Tuning an antibody Fv against a glutaredoxin domain

The starting design is an antibody Fv that sits across several helices, a strand and nearby loops of its target, a eukaryotic glutaredoxin domain-containing protein. All structures and binding effects described here are predicted by computer, not measured in a laboratory. Residues are numbered sequentially along each chain, not by an antibody convention.

Target: MSTFFRRLFYTTTPAMSEAAKQKAQKLIDENAVMVFSKSYCPYCTATKTKLKGMGAKYNVLELDQIDDGSAIQDALEKITGQRSVPNIFIGQKHIGGNSDFQALDNSESLIKAAGAL

Starting design: VH: EVQLQESGPGLVKPGGSLSLSCAASGFNFNIHGMSWVRQTPERGLEWVAYIHHGGFTSYAPSTVKGRFTVSRDNAKNTLYLQMNSLTSEDTAVYYCAAGAPGNMALLLYWGQGTLVTVSS VL: DIQMTQSPASLSASVGDRVTITCRASENVFYALAWYQQKPGKSPKLLVYNANSLEEGVPSRFSGSGSGTDFSLTISSLQPEDFATYYCQHTFKSPATFGSGTKLEIK

This is the structural model for those sequences.
């Protein structure tokens, strides 16, 4: 394996970290409901199922399916203090993970106010 | 060193009110959802109220909701519980607890507990 | 609400014993289950989260297992400091209900 591929898959540089932070923040800013997810995670599935059942418009980024997924997860931890997935934002407000979202009595009202219902 | 310190014990007559506070130190209070959990020998551990780091609240079923109000002051690193219309069923040790970032139900840090007694 | 059924209610064991206690959820909580230890006069302490992940500083003799509705906590070789009450809790949604506890006593 070349040194170039090892650097792409095993380490994050300061430039990659800043790019990941900007990418994460842009997704948060541009989407009324944004879910950072991993495709194999049952908590992420439960979140998506609830959003789908409500008829909410939402965007998902599957961190396990992209090359910069680990760098984005690191950036989200710096922004929010949360490393775990799902990492959920509604109206640019950090909601948290699945248990935090499922606990919200007012989730429908928040999603409507964000323009995603 | 992480610390959660509940206000001192309370004795109140039925129908009365009591305010609890919990002072937090040694961790970033602003990113943690906070909970009140109470305990009796008969009922064990019972979740009472939750407040999200952004201020959204959730309460245990109808026996608590409407009588209790949870609030927080992130500038003071303090969690509050206002308890009104108290009955003997509310007698318990009350714990302040900090949830994990991204998982409010997972209680990482607990206070020492404070005894609330509702008695004539 | 999701009900957590914990068994046994109490258990007597000797230092060095292998002990297993169980917890059952009334509906699927996937692996969203935590275990807490509480010693007399003390507050609960988190031991295990997500069914089988040990909290930092918890001795490796503790292990959690299970998923869906059936979960267990095992202590592989009981130490004197392990005599306590153990609670399970689902962490899937609100309310995050607790089991009734298992009191582990010295034989």
């Amino acid at each position: 394996m070349s040194t170039f591929f090892r650097r792409l898959f095993y380490t994050t540089t300061p430039a990659m970290s800043e790019a990941a932070k900007q990418k994460a923040q842009k997704l948060i800013d541009e989407n009324a409901v944004m879910v950072f997810s991993k495709s194999y995670c049952p908590y992420c599935t439960a979140t998506k199922t609830k959003l789908k059942g409500m008829g909410a418009k939402y965007n998902v980024l599957e961190l396990d399916q992209i090359d910069d997924g680990s760098a984005i997860q690191d950036a989200l931890e710096k922004i929010t203090g949360q490393r775990s997935v799902p990492n959920i934002f509604i109206g640019q407000k950090h909601i948290g993970g699945n248990s935090d979202f499922q606990a919200l009595d007012n989730s429908e009202s928040l999603i409507k106010a964000a323009g995603a219902l | 060193e992480v610390q959660l310190q509940e206000s001192g014990p309370g004795l109140v007559k039925p129908g009365g009110s009591l305010s609890l506070s919990c002072a937090a130190s040694g961790f970033n209070f602003n990113i943690h959802g906070m909970s009140w959990v109470r305990q009796t020998p008969e009922r064990g551990l019972e979740w009472v109220a939750y407040i999200h780091h952004g201020g959204f609240t959730s309460y245990a079923p109808s026996t608590v909701k409407g009588r209790f109000t949870v609030s927080r002051d992130n500038a003071k690193n303090t969690l509050y519980l206002q308890m009104n219309s108290l009955t003997s069923e509310d007698t318990a040790v009350y714990y302040c607890a900090a949830g994990a970032p991204g998982n409010m139900a997972l209680l990482l840090y607990w206070g020492q507990g404070t005894l609330v007694t509702v008695s004539s | 609400d999701i009900q957590m059924t914990q068994s046994p209610a109490s258990l007597s064991a000797s230092v060095g014993d292998r002990v297993t206690i169980t917890c059952r959820a009334s509906e699927n909580v996937f692996y969203a289950l935590a275990w807490y230890q509480q010693k007399p006069g003390k507050s609960p302490k988190l031991l295990v989260y997500n069914a089988n992940s040990l909290e930092e500083g918890v001795p490796s003799r503790f292990s959690g297992s299970g998923s869906g509705t059936d979960f267990s906590l095992t202590i592989s070789s009981l130490q004197p400091e392990d005599f306590a009450t153990y609670y399970c809790q689902h962490t899937f949604k609100s309310p995050a209900t607790f089991g009734s506890g298992t009191k582990l006593e010295i034989k």

VH His52 and His53 hydrogen bond to the target strand at His94 and Ile95, while VH Phe56 rests on target Leu104 and Leu110. VH Tyr50 and the CDR-H3 loop form hydrogen bonds around target Ser99 and Asp100. VL Phe30, Tyr31, Ala32 and Phe92 cover a helical patch made of target Pro42, Tyr43 and Ala46. Each trial mutates the current lead, the best design so far, and is compared with it.

What happens with VH His52Trp/Pro101Lys and VL Phe92Gln? The variant scores far below the starting design, which remains the lead. His52 hydrogen bonded to the backbone of target His94 and Ile95, Pro101 lay against target Gln82, and Phe92 against target Ala46. The variant has no reliable pose, so its contacts are unknown. Tryptophan may be too bulky to replace a histidine held against backbone, but any of the three could be responsible.

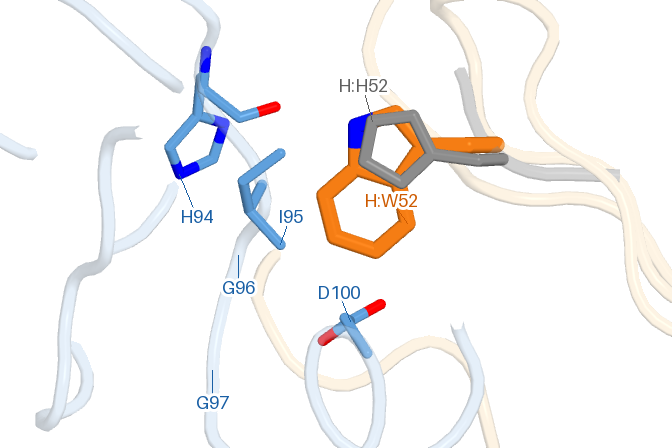
VH His52Trp, overlaid on the earlier pose near target His94, Ile95 and Asp100, with the old side chain gray, the new one orange and target residues blue. Throughout, dashed lines are the polar contacts of just the one model drawn; the text goes by what most predictions agree on, which may be fewer bonds.

How does VH His53Trp/Phe56Tyr fare? It is expected to be a stronger binder and becomes the current lead. Trp53 keeps the hydrogen bond to the backbone of target His94, gives up the one to its side chain, and extends its packing to target Ile95, Gly96 and Asp100. Tyr56 covers the same target leucines as phenylalanine did, while VH His52 loses its bond to the His94 backbone. The broader indole ring is a plausible source of the gain, though the two mutations are not separated here.

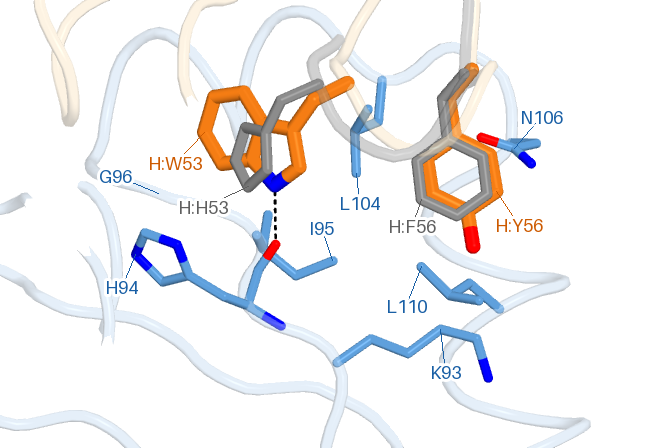
VH His53Trp and Phe56Tyr with target His94, Ile95, Gly96, Leu104 and Leu110.

What about VH Pro101Gly/Ala105Gly with VL Ser94Leu? Predicted affinity is much lower. In the lead, Pro101 meets target Gln82, Ala105 grazes target Ser99, and Ser94 lies on target Ala103. No dependable pose emerges for the variant. Two new glycines could make CDR-H3 too flexible, or leucine could crowd a spot that fits serine.

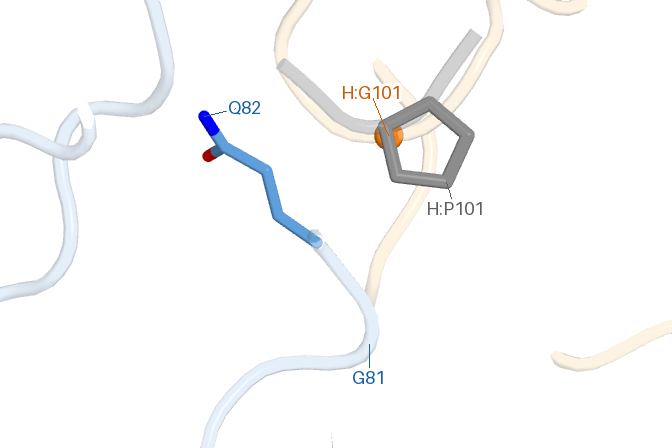
VH Pro101Gly, overlaid on the earlier pose beside target Gly81 and Gln82.

Where does VH Ile31Pro/Tyr59Thr land? It scores below the current lead. Ile31 only brushed target Thr80 and Gly81, and proline brushes Thr80 alone. Thr59 turns a faint contact with target Asp105 into packing and a hydrogen bond. VH Tyr56 also reaches target Lys93, and the bond to the target His94 backbone passes from VH Trp53 to His52. These contacts do not explain the decline.

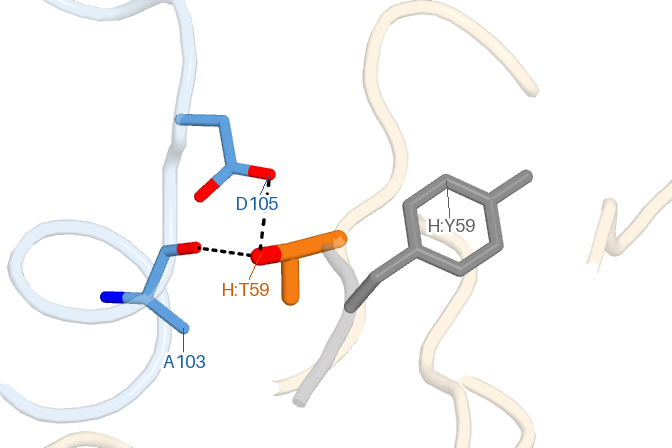
VH Tyr59Thr near target Ala103 and Asp105, with the old binder overlaid on the new pose.

What is the effect of VH Tyr50Lys/Tyr56Arg? The variant is expected to be a much weaker binder. Tyr50 hydrogen bonded to target Asp100 and packed against target Ala103, while Tyr56 covered target Leu104 and Leu110. Lysine might seem a natural partner for aspartate, but the variant cannot be placed with confidence. Flexible, charged side chains probably make poor substitutes for rings resting on nonpolar surface.

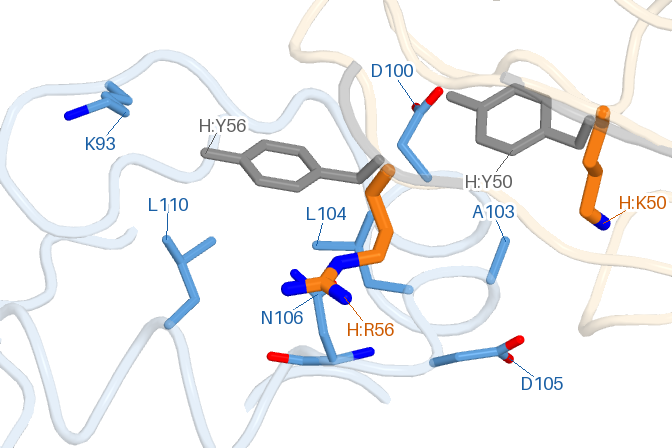
VH Tyr50Lys and Tyr56Arg, overlaid on the earlier pose near target Asp100, Ala103, Leu104 and Leu110.

How does VL Ala32Gly/Lys93Asn compare? Predicted affinity is higher, and both mutations join the lead. Asn93 settles against target Gln102, where lysine made no consistent contact in the previous lead. Gly32 only skims target Tyr43, which alanine packed against, and VL Asn50 loses its hydrogen bond to that tyrosine. Removing a methyl group may give the ring more room, although the contacts alone do not account for the gain.

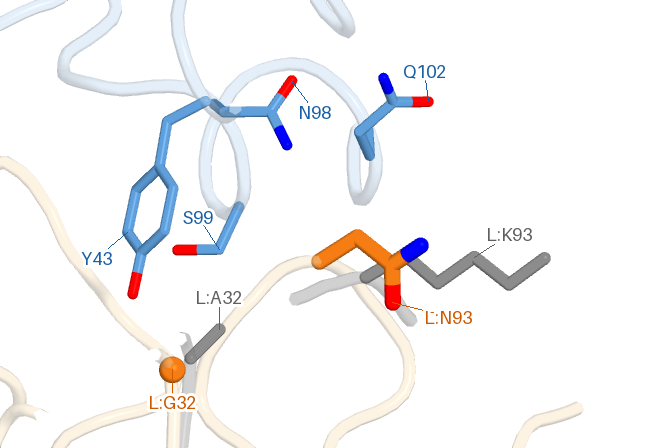
VL Ala32Gly and Lys93Asn with target Tyr43, Ser99 and Gln102.

What comes of VH Ala105Leu with VL Gly32Asn? This pair scores far below the current lead. Ala105 and Gly32 made only light contact with target Ser99 and Tyr43 respectively, and the variant has no trustworthy pose. Both mutations add bulk, which suggests that a lightly touching residue need not have spare room around it.

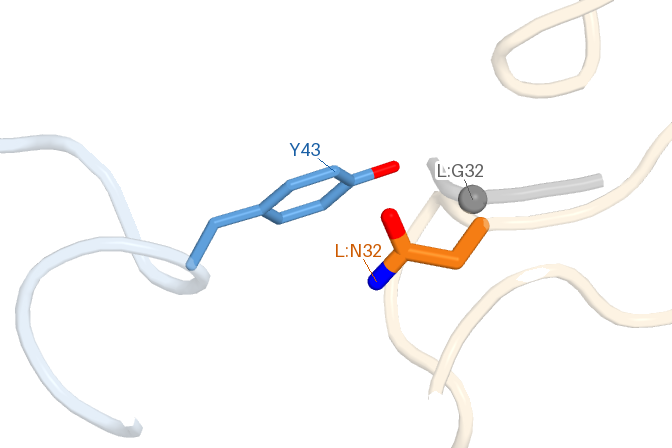
VL Gly32Asn, overlaid on the earlier pose next to target Tyr43.

What if three positions revert, through VH Trp53His and VL Gly32Ala/Asn93Lys? Predicted affinity is lower. His53 regains its bond to the target His94 side chain but loses the packing on target Ile95, Gly96 and Asp100. Ala32 again lies against target Tyr43, and VL Asn50 bonds to that residue once more. Lys93 reaches target Gln102 this time, so that contact is not unique to asparagine. The restored hydrogen bonds apparently do not repay what the three reversions give up.

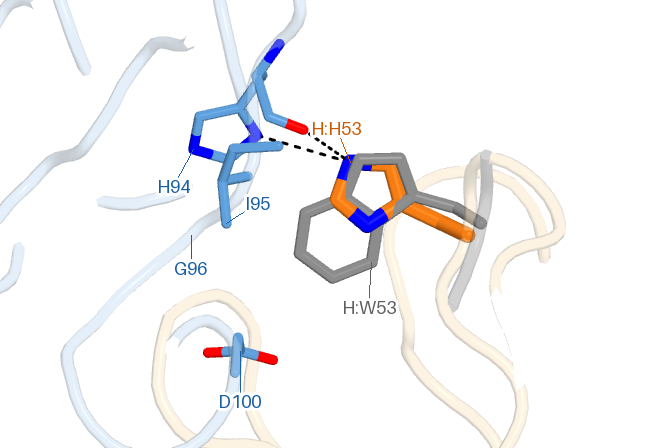
VH Trp53His with target His94, Ile95, Gly96 and Asp100.

How does the design respond to VL Tyr31Leu/Ser94Asp? It is expected to be a weaker binder. Tyr31 packed against target Pro42 and Tyr43, whereas leucine just reaches Tyr43. Ser94 sat against target Gln102 and Ala103, whereas aspartate only grazes Gln102. VL Asn93 gains a hydrogen bond to target Asn98, but the thinner packing at both sites seems to matter more.

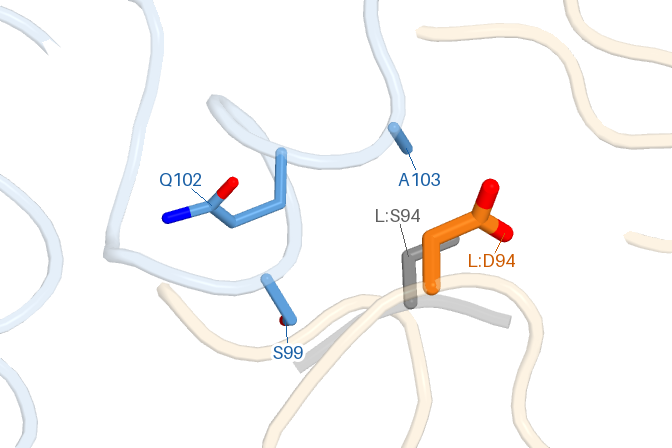
VL Ser94Asp with target Ser99, Gln102 and Ala103.

What do VH Tyr56Phe and VL Gly32Pro do together? They score far below the current lead. Phe56 covers target Leu104 and Leu110 just as tyrosine did. Pro32 presses against target Tyr43 and VL Asn50 bonds to it, but VL Phe92 loses its packing on that ring. Proline is the likelier culprit, since it constrains the backbone and fills space that glycine left open, though it is not tested alone.

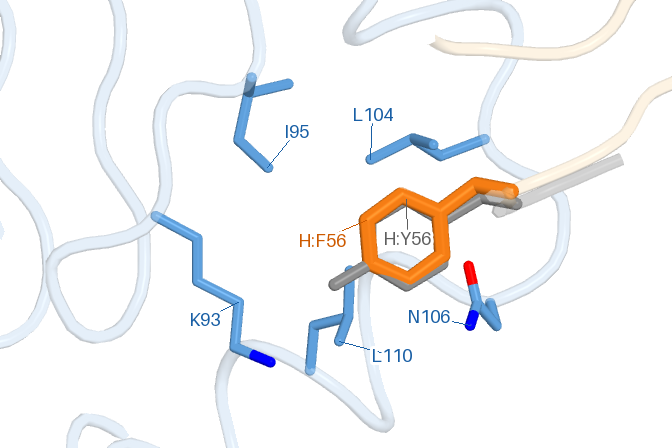
VH Tyr56Phe with target Lys93, Leu104 and Leu110.

Where does VH Asn103Ser with VL Asn50Gln leave the design? Its predicted affinity is lower than the lead's. Ser103 keeps the backbone hydrogen bond to target Asp100 but loses asparagine's bond to target Ser99, perhaps because it is too short. Gln50 stays in marginal contact with target Tyr43, like the residue it replaces. The missing Ser99 bond is the most evident cost.

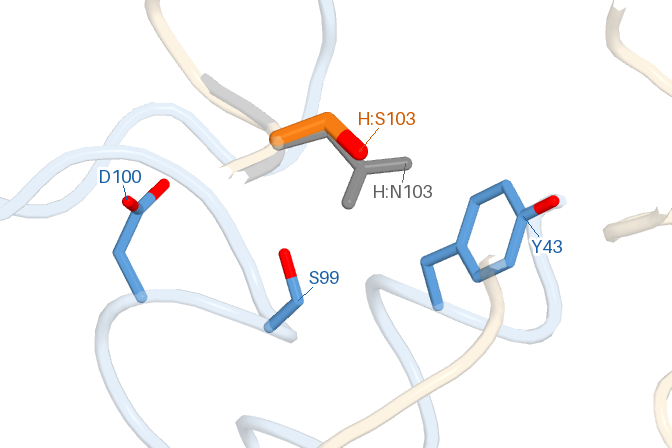
VH Asn103Ser with target Tyr43, Ser99 and Asp100.

What follows from VL Tyr31Leu/Thr91Arg/Phe92Tyr? The result is expected to be a much weaker binder. Leu31 again loses tyrosine's packing on target Pro42 and Tyr43. Tyr92 retains a backbone bond to target Asn98 but sheds phenylalanine's packing on Pro42, Tyr43 and target Ala46. Arg91 leans on Tyr43, which threonine hardly reached. The added hydroxyl or the bulky arginine may push the ring at position 92 off its patch.

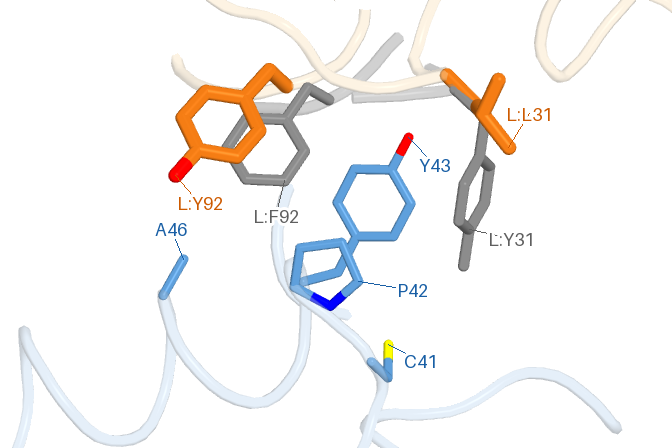
VL Tyr31Leu and Phe92Tyr with target Cys41, Pro42, Tyr43 and Ala46.

How about VH Tyr56Arg with VL Tyr31Val? Predicted affinity falls sharply. Arg56 keeps contact with target Leu104 but loses Leu110. Val31 gives up target Pro42 and only brushes target Tyr43, although VL Asn50 recovers its bond there. Both mutations remove an aromatic ring without adding an interaction of their own, which probably explains the drop.

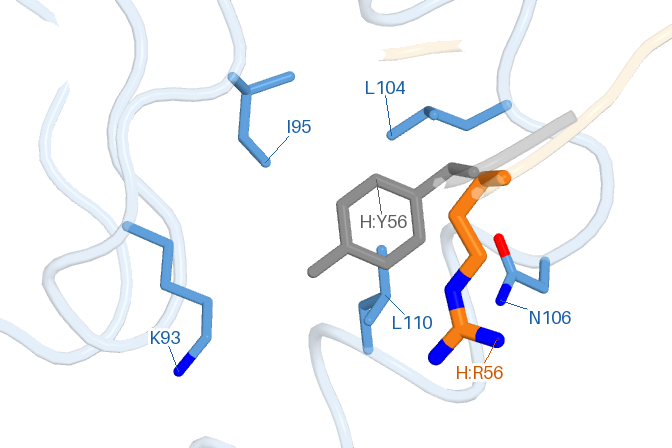
VH Tyr56Arg with target Lys93, Leu104 and Leu110.

What happens with VH Gly33Ala/Met104Gly and VL Tyr31Asp? The variant scores above the current lead and replaces it. Asp31 trades packing for a hydrogen bond to target Tyr43, something leucine and valine side chains cannot offer. Gly104 loses methionine's packing on target Ser99 and Asp100 but keeps its backbone bonds to both. Ala33 lightly touches Asp100, where glycine had no steady contact.

The surrounding backbone contacts also shift. VH Ala105 gains a bond to target Ser99 and VH Thr57 one to target Asp105, while VH Gly102 and Asn103 lose theirs to target Gly97 and Asp100 respectively. Removing the methionine may let the loops settle differently, but the credit belongs to the three mutations as a set.

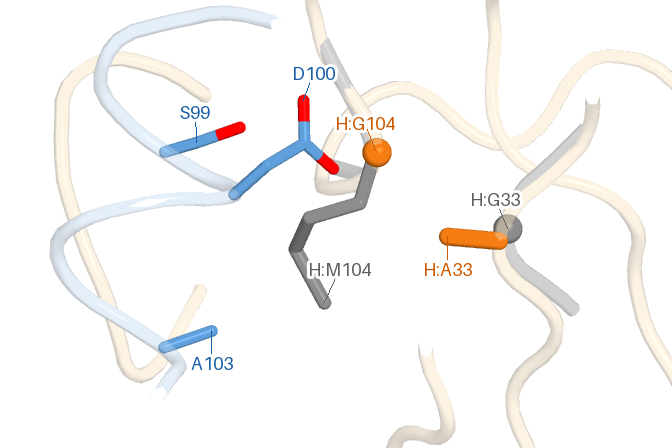
VH Gly33Ala and Met104Gly with target Ser99, Asp100 and Ala103.

How does VH Pro101Leu/Asn103Ser with VL Phe30Leu perform? It is expected to be a far weaker binder. Ser103 again loses the hydrogen bond to target Ser99. Pro101 skimmed target Gly81, Gln82 and Ser84, while leucine skims only Gly81. Leu30 keeps target Pro42 and adds Tyr43, but VL Phe92 slips off Pro42 and VL Ser94 off target Gln102. With so little direct contact, the proline may matter mainly for the shape of CDR-H3.

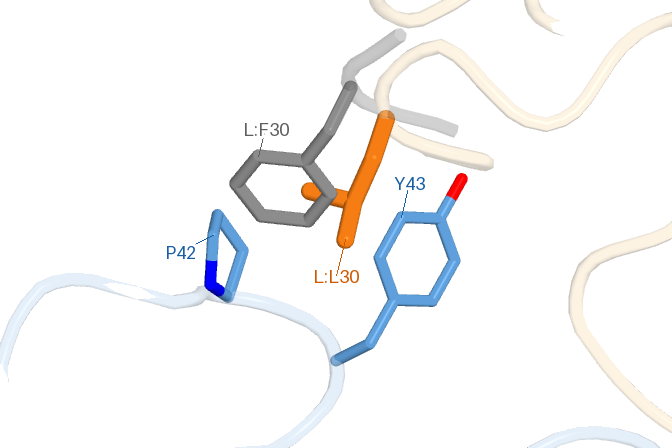
VL Phe30Leu with target Pro42 and Tyr43.

What is the result of VH Tyr50Asp/Tyr59Arg/Gly102Leu? Predicted affinity is much lower. Asp50 loses tyrosine's hydrogen bond and packing with target Asp100, may repel that residue, and hardly reaches target Ala103. Arg59 only grazes Ala103 and target Asp105. Leu102 makes a backbone bond to target Ser84, where glycine had lightly touched several loop and helix residues. VH Trp53 and Ser58 gain some packing, but Ser58 loses its bond to the Ala103 backbone, and VH Gly104 and Ala105 lose theirs to target Ser99. The central hydrogen bond network appears to be coming apart.

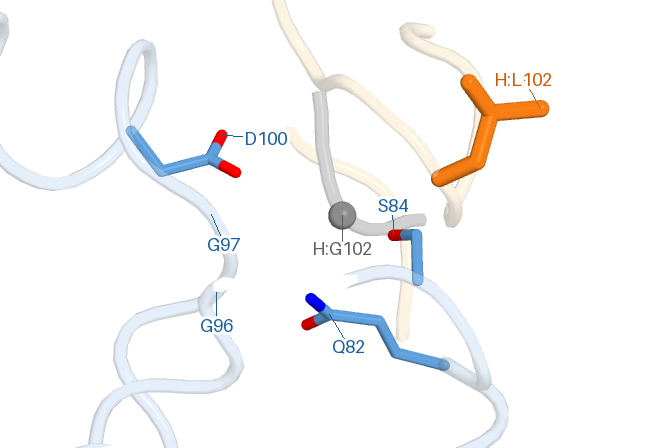
VH Gly102Leu with target Gln82, Ser84, Gly97 and Asp100.

The best design overall carries VH Gly33Ala/His53Trp/Phe56Tyr/Met104Gly and VL Tyr31Asp/Ala32Gly/Lys93Asn. Its predicted affinity is far higher than the starting design's, and its interface is modelled with confidence.

Final design: VH: EVQLQESGPGLVKPGGSLSLSCAASGFNFNIHAMSWVRQTPERGLEWVAYIHWGGYTSYAPSTVKGRFTVSRDNAKNTLYLQMNSLTSEDTAVYYCAAGAPGNGALLLYWGQGTLVTVSS VL: DIQMTQSPASLSASVGDRVTITCRASENVFDGLAWYQQKPGKSPKLLVYNANSLEEGVPSRFSGSGSGTDFSLTISSLQPEDFATYYCQHTFNSPATFGSGTKLEIK

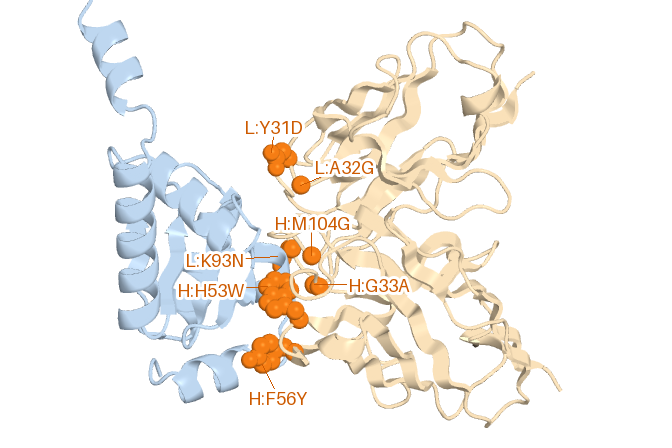
The whole final complex, with the target pale blue, the binder pale orange and side chains that differ from the start as orange spheres.

So what does this target want from a binder? Because mutations came in groups, the lessons for single positions are inferences. Around target Ser99 and Asp100, the predictions favor hydrogen bonds from VH Tyr50, Asn103 and the backbone of the small Gly104 and Ala105, with Pro101 retained in the loop. Along the target strand from His94 to Gly96, they favor VH His52 beside a broad Trp53. Target Leu104 and Leu110 suit an aromatic ring at VH 56, while VH Thr57 and Ser58 bond to the backbone nearby.

On the target patch of Pro42, Tyr43 and Ala46, the predictions favor VL Phe92 and Phe30 for packing, Asp31 as a polar partner for Tyr43, and Gly32, whose backbone also bonds to that tyrosine in the final design. Compact, neutral VL Asn93 and Ser94 fit against target Gln102 and Ala103.

The predictions argue against charged residues at VH 50 or 56, replacing VH Pro101, shortening VH Asn103, aliphatic side chains at VL 31, and added bulk at VL 32. They also caution against judging a mutation by one new hydrogen bond, since several variants gain one and still score below the lead.